Design review of an antibody Fv against SarZ

The target is the HTH-type transcriptional regulator SarZ from Eubacteriales: MDYKELAEEYLMIRAQLLKVPASQQVTKLVKGELFVLNYLATHEKAVYPKDLSKEMVVSTARIAVILNQMEDKKWITRTADTEDNRQILVALTEEGHRVIEQQREKIIHAVVQMFEKLGPEDAAEFIRIQRKIVENR

The starting antibody Fv is: VH: QVQLVQSGAEVKKPGASVKVSCKASGYTFTLYPIHWVRQAPGQGLEWMGYIDPETGETKYNEKFKGKATMTSDTSASTAYMELSSLRSDDTAVYYCARREFFSRALAYWGQGTTVTVSS VL: DIVMTQSPSTLSASVGDRVTITCKASQSVIRNLAWYQQKPGKAPKLLISDASTLQSGVPSRFSGSGSGTEFTLTISSLQPDDFATYFCQQNIFGPRTFGQGTKLEIK

Predicted complex (target, then binder):
Amino acid sequence: MDYKELAEEYLMIRAQLLKVPASQQVTKLVKGELFVLNYLATHEKAVYPKDLSKEMVVSTARIAVILNQMEDKKWITRTADTEDNRQILVALTEEGHRVIEQQREKIIHAVVQMFEKLGPEDAAEFIRIQRKIVENR
Amino acid sequence: QVQLVQSGAEVKKPGASVKVSCKASGYTFTLYPIHWVRQAPGQGLEWMGYIDPETGETKYNEKFKGKATMTSDTSASTAYMELSSLRSDDTAVYYCARREFFSRALAYWGQGTTVTVSS
Amino acid sequence: DIVMTQSPSTLSASVGDRVTITCKASQSVIRNLAWYQQKPGKAPKLLISDASTLQSGVPSRFSGSGSGTEFTLTISSLQPDDFATYFCQQNIFGPRTFGQGTKLEIK
């Protein structure tokens, strides 16, 4: 088995994955505004811009741009933390909640459809391999 | 299928300690925090805190700081909660729970562990 | 801590009735409100997340509404399986807090 040849094939396949609906929906969750909406909806602790910069592996300048855009859309608020006035708390608004709710069904539906086309054995194997990659990092 | 299976009922005397386990299956254990919720006999539900198995980070409801200690064993896919210096008012059912994918709402619950503290 | 106050504490009703339970937060929790059903000797079961989102497998006669400080759980036509205790919970600010519970009893 030549790992270089497998890597080349993988990279070519990834270029074609841009056309797959499930891949397009998943990509929205891993970067940009939808990532921020999902993180704010599910993260267990208070969220500050630095937490988003860390989680998204982007500069604080880039986070500020994203948050400005989202605040302009009224999806989030930024307020002084009552316990530490030097920190700015980021939270979802009602509109932010509605946006992520609307995306929930779309995203899950697209991924479920992809798994149904693969069939139960291949879908389970896909998850097993993905988990293994995460565990070996 | 996501499952949380807890250890069995315990009867303890005041001053003792107890360690309740919560074994997770049907998902990758490190993806979600495990929450603990208490219910005293005939009473409502009280959130106690959580542990994040990936980082070991804990958050405690201030009411239970010093009483509860939350830990996890990633290799066993198991969360633990130890209660120390037990008193009769620690008698309750203790639940572990996990959130759903898109919200903080607790969608998956263990069956509960009854801890009885009596002299 | 955010105090969640449910009303009524006990509600007697008959099969087929429309039932409404309210939950009031001491400060706004926006839409970060969940509803749980609990039967004796069983773990709570999630019914509604984010104020109004019905969980998979929960009958459509259950609905949730509200935002900010006031929320309602409605059962449009009560069934025998619905006699239980219901809890609301806020899950956004400070320690998560539950309402005191509403016991729904057969009349």

The site combines a loop running from H43 to A46, a helical face that includes E94, E101, R104 and I108, and a stretch near the C-terminus from R131 to R137. Target residues have no prefix, while H: and L: mark the binder's heavy and light chains. Numbering is sequential along each chain.

In the starting design, H:P33, H:H35, H:Y50, H:R99 and L:R96 surround E44. The light chain and two CDR-H3 phenylalanines meet the helical face, while H:T28 and H:E54 reach the C-terminal stretch. All structures and effects on binding described here come from a prediction model, not from laboratory measurement. Each step edits the best design so far, called the parent, and is compared with it.

Step 1 is H:T28I in CDR-H1, where the threonine lies against R131 and hydrogen bonds to it. Predicted binding is improved, and this variant becomes the parent. Isoleucine gives up the hydrogen bond but touches V134 and E135 as well as R131. A larger nonpolar side chain probably suits the surface formed by the valine and the carbon stems of its charged neighbours.

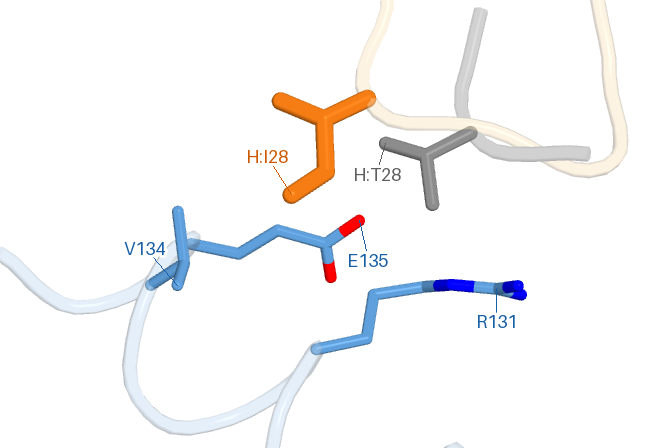
H:T28I is shown with the old side chain in gray, the new one in orange, and target residues R131, V134 and E135 in blue. These views use one predicted model apiece and draw its polar contacts as dashes; only those that persist from model to model count as bonds in the text.

Step 2, H:I28L, exchanges the isoleucine resting on R131, V134 and E135 for its isomer. Computed binding goes up, and the leucine is carried forward. It touches the same three residues, so the gain may come from shape, since leucine branches one carbon farther from the backbone. Elsewhere, H:F101 gains contact with I108 and L:R31 forms a salt bridge to E94, while L:I30 and L:S67 let go of E94.

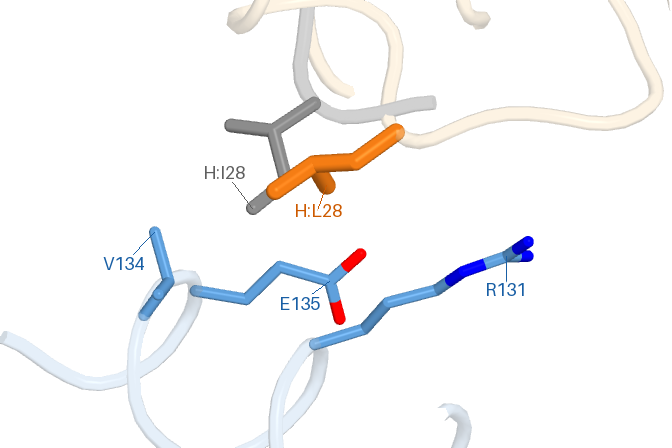
H:I28L is shown beside R131, V134 and E135.

Step 3 makes the edit H:P33L in CDR-H1, where the proline sits against E44. The variant is inferior by the score, so the proline stays. Leucine touches E44 and K45 and adds a backbone hydrogen bond to E44, while H:D52 pairs with K45. However, H:Y50 shifts from E44 to K45, H:F101 leaves I108, and H:R104 leaves T42. The bulkier residue seems to gain local contacts by disturbing the wider fit.

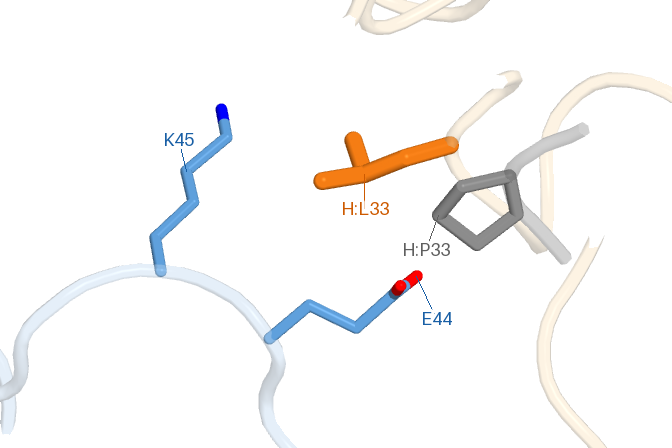
H:P33L appears with E44 and K45.

Step 4, H:L28K, replaces the leucine that covers R131, V134 and E135. Predicted binding is sharply reduced, and the parent stands. The model cannot place this binder reliably, so there are no new contacts to interpret. Plausibly, lysine loses the compact nonpolar fit and brings a positive charge too near R131.

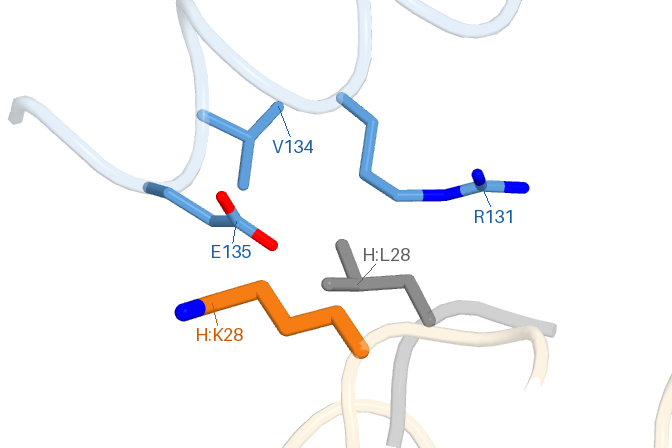
H:L28K is drawn with R131, V134 and E135.

Step 5 is L:T53F in CDR-L2, where the threonine hydrogen bonds to E101. Predicted binding is essentially unchanged, and the edit is not kept. The ring leans on the target's R104, the hydrogen bond disappears, and L:D50 comes close to the like-charged E101. These changes may roughly cancel.

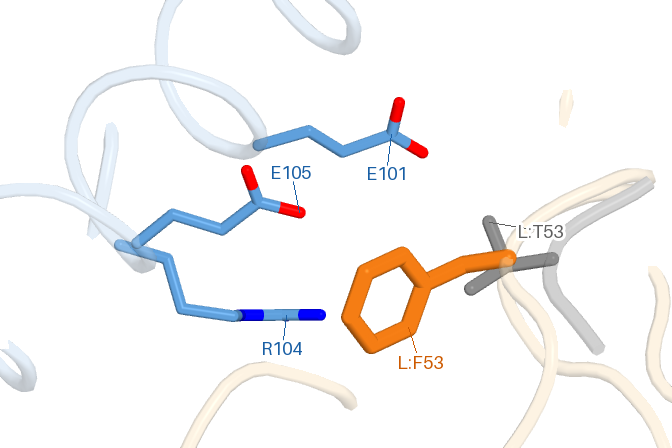
L:T53F is shown near E101, R104 and E105.

In step 6, H:L28N puts asparagine in place of the leucine lying on R131, V134 and E135. Computed binding goes down steeply, and leucine is retained. No dependable arrangement of the complex emerges. Asparagine is close to leucine in size and branching but is polar, which suggests that this patch needs nonpolar character as well as shape.

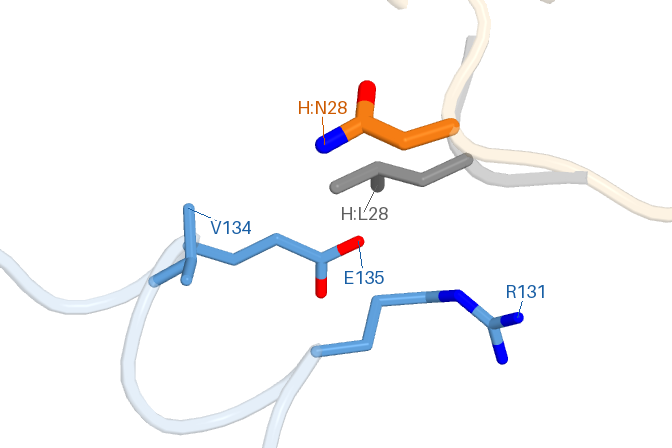
H:L28N appears alongside R131, V134 and E135.

Step 7, L:T53K, exchanges the threonine hydrogen bonded to E101 for lysine. The variant is about level with the parent by the score and is set aside. Lysine only grazes E101 and E105, and L:R31 ends up near the similarly charged R98. An opposite charge nearby apparently offers little when it does not settle into a salt bridge.

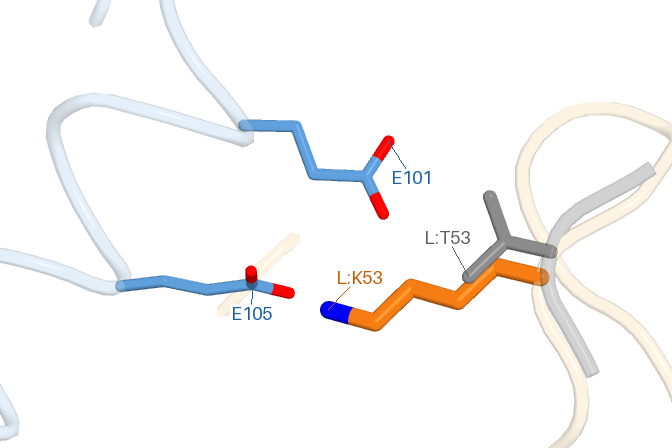
L:T53K is drawn with E101 and E105.

Step 8 is H:L28M, at the leucine in contact with R131, V134 and E135. The edit is predicted to diminish binding and is dropped, though the loss is smaller than with lysine or asparagine. Methionine keeps R131 and V134 but misses E135. Its nonpolar chain probably suits the patch chemically while filling it less snugly than branched leucine.

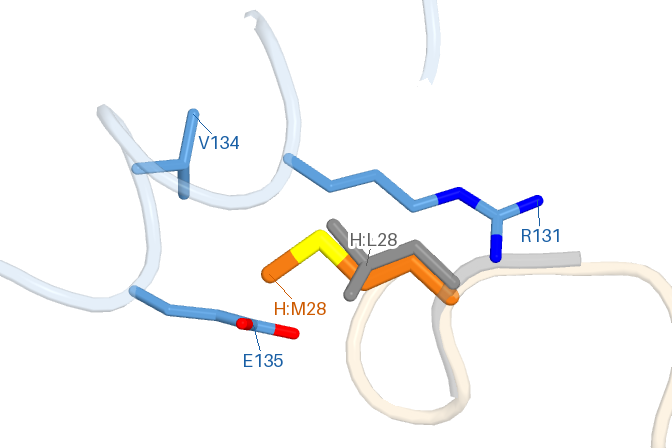
H:L28M is shown with R131, V134 and E135.

Step 9, L:N91A, alters a CDR-L3 residue with no consistent target contact. Computed binding holds about steady, and the asparagine remains. Alanine does not engage the target either. A few heavy-chain contacts appear and the salt bridge from L:R31 to E94 is lost, but the edited side chain itself seems to matter little.

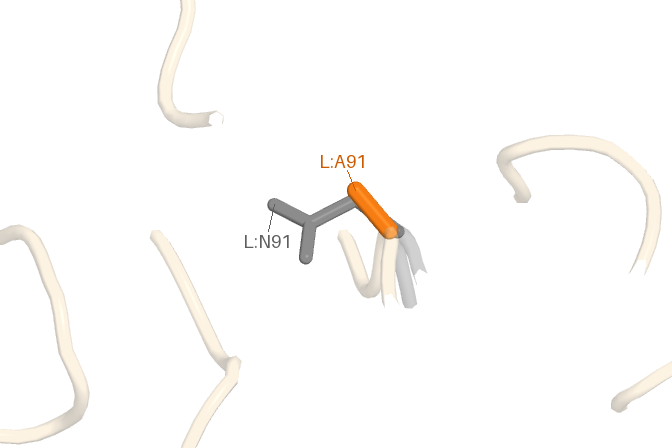
L:N91A is shown with no target residue close enough to draw.

Step 10 is H:E57D in CDR-H2, where the glutamate lies along K45 and forms a salt bridge with it. Predicted binding is about the same, so the parent is kept. The shorter aspartate only brushes K45. Losing the bridge at so little cost suggests that it contributes modestly, as is common for ion pairs exposed to water.

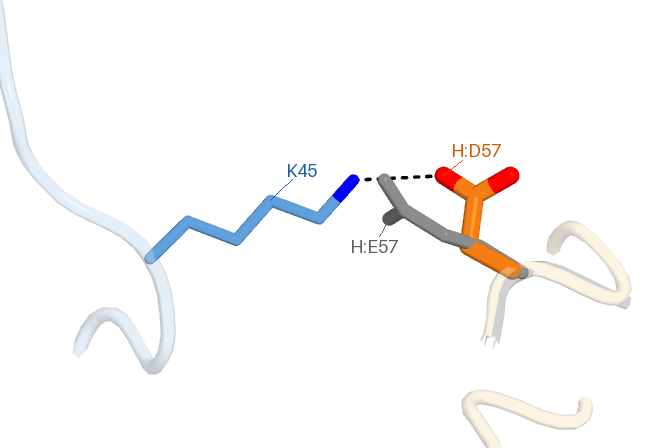
H:E57D appears next to K45.

Step 11, H:F102Y, adds a hydroxyl to a CDR-H3 residue that rests on the target's R104 and makes a backbone hydrogen bond to it. The edit is predicted to leave binding much as it was and is not adopted. Tyrosine preserves both interactions, which presumably depend on the ring and backbone that the two residues share.

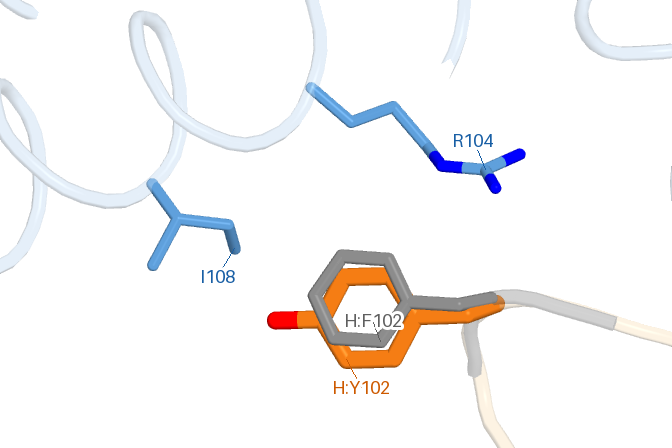
H:F102Y is drawn with the target's R104 and I108.

Step 12 is H:R99N in CDR-H3, where the arginine touches T42 and forms a salt bridge with E44. The variant is far inferior by the score, and arginine stays. Asparagine scarcely reaches T42 and loses the bridge. Both length and positive charge are likely to matter against this loop, although the edit removes them together and cannot separate their effects.

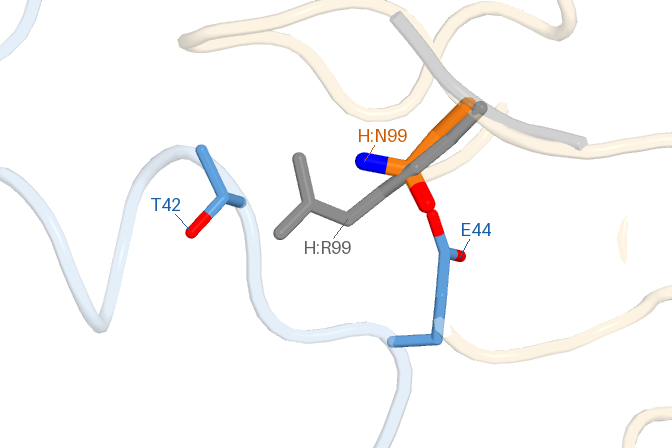
H:R99N is shown beside T42 and E44.

Step 13, H:P33R, replaces the proline next to E44 with arginine. Predicted binding is reduced, and the edit is discarded. Despite its charge, arginine makes only glancing contact with H43 and E44. L:D50 gains a salt bridge to the target's R104, but H:F101 loses I108, as it does with H:P33L. Both results suggest that compact, rigid proline fits here better than a larger side chain.

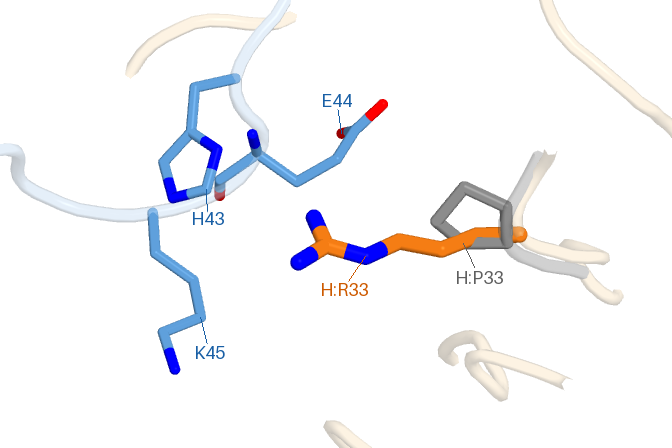
H:P33R appears with H43, E44 and K45.

Step 14 is H:G26D in CDR-H1, where the glycine is just within reach of R131. Computed binding hardly moves, and the parent keeps glycine. The aspartate variant makes a backbone hydrogen bond to R131 but no salt bridge. One extra polar contact at the rim may do little more than replace a bond to water.

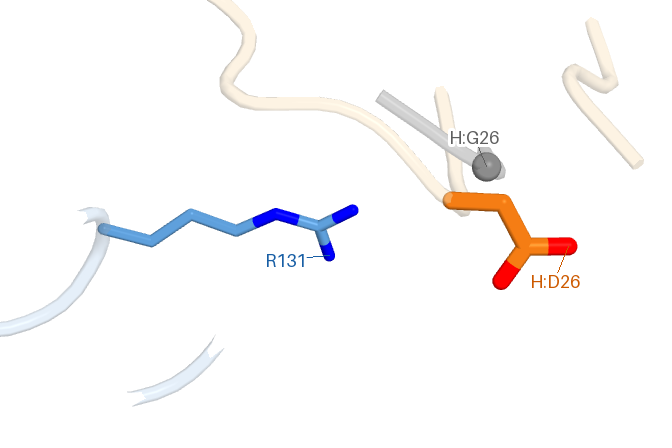
H:G26D is drawn near R131.

Step 15, L:T53R, substitutes arginine for the threonine that hydrogen bonds to E101. Predicted binding is effectively unchanged, and threonine is retained. Arginine lies against E101 and forms a salt bridge, whose benefit may be offset by the cost of ordering and desolvating a long side chain. With phenylalanine and lysine also neutral in effect, this position looks permissive.

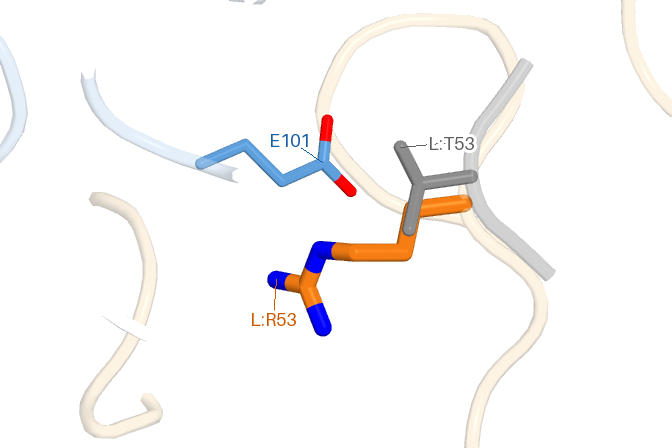
L:T53R is shown with E101.

Step 16 is L:F93P in CDR-L3, where the phenylalanine has no stable contact with the target. The edit is predicted to boost binding and is carried forward. Proline rests against K45. Elsewhere, H:E100 gains a salt bridge to the target's R104, H:F102 loses its backbone hydrogen bond to that residue, and L:S67 bonds to E94. Proline may hold CDR-L3 in a shape that suits the target loop, though the more distant changes could also contribute.

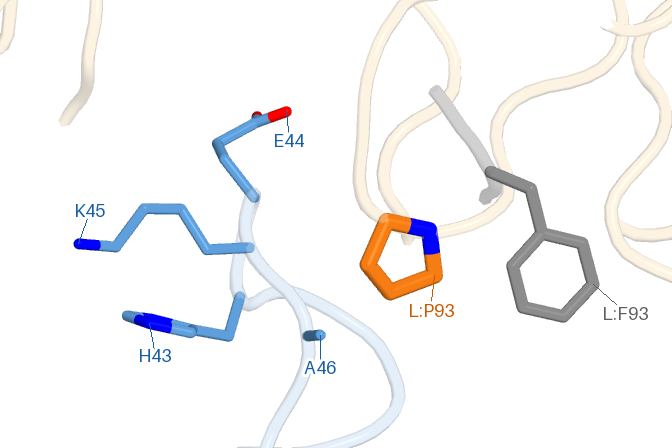
L:F93P is shown with H43, E44, K45 and A46, with the old binder laid onto the new pose.

The best design of the series differs from the start by H:T28L and L:F93P: VH: QVQLVQSGAEVKKPGASVKVSCKASGYLFTLYPIHWVRQAPGQGLEWMGYIDPETGETKYNEKFKGKATMTSDTSASTAYMELSSLRSDDTAVYYCARREFFSRALAYWGQGTTVTVSS VL: DIVMTQSPSTLSASVGDRVTITCKASQSVIRNLAWYQQKPGKAPKLLISDASTLQSGVPSRFSGSGSGTEFTLTISSLQPDDFATYFCQQNIPGPRTFGQGTKLEIK

It is far superior to the start by the score, and its interface is modelled with confidence. In this model H:L28 rests on V134 and E135, and L:G94 shares a backbone-to-backbone hydrogen bond with E44. H:R99 still touches T42, but the salt bridge to E44 comes from L:R96 alone, so the value of H:R99 may extend beyond charge pairing.

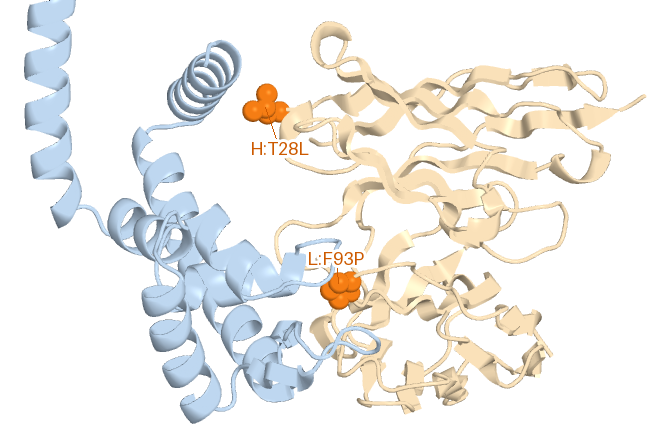
The whole final complex is shown with the target in pale blue, the binder in pale orange, and the side chains changed by H:T28L and L:F93P as orange spheres.

Taken together, the predictions favor a binder that encloses the loop around E44. H:H35, H:Y50, L:G94 and L:R96 meet the glutamate, H:R104 hydrogen bonds to the backbone of L40, A41 and H43, and H:R99 reaches T42. On the helical face, H:F101 and H:F102 supply aromatic contacts, H:E100 pairs with R104, and L:R31 lies on E94 and H97, while H:E54 pairs with R137 near the C-terminus. Most of these positions are never varied, so their importance is inferred from contacts alone.

Among the edited positions, the predictions favor a branched nonpolar residue at H:28, with leucine the best tried, a long, positive arginine at H:99, and proline at both H:33 and L:93. They accept either phenylalanine or tyrosine at H:102 and either acidic residue at H:57, and are indifferent to the edits tried at H:26, L:53 and L:91. They argue against larger side chains at H:33 and, most strongly, against lysine or asparagine at H:28 and a short, neutral replacement for H:R99.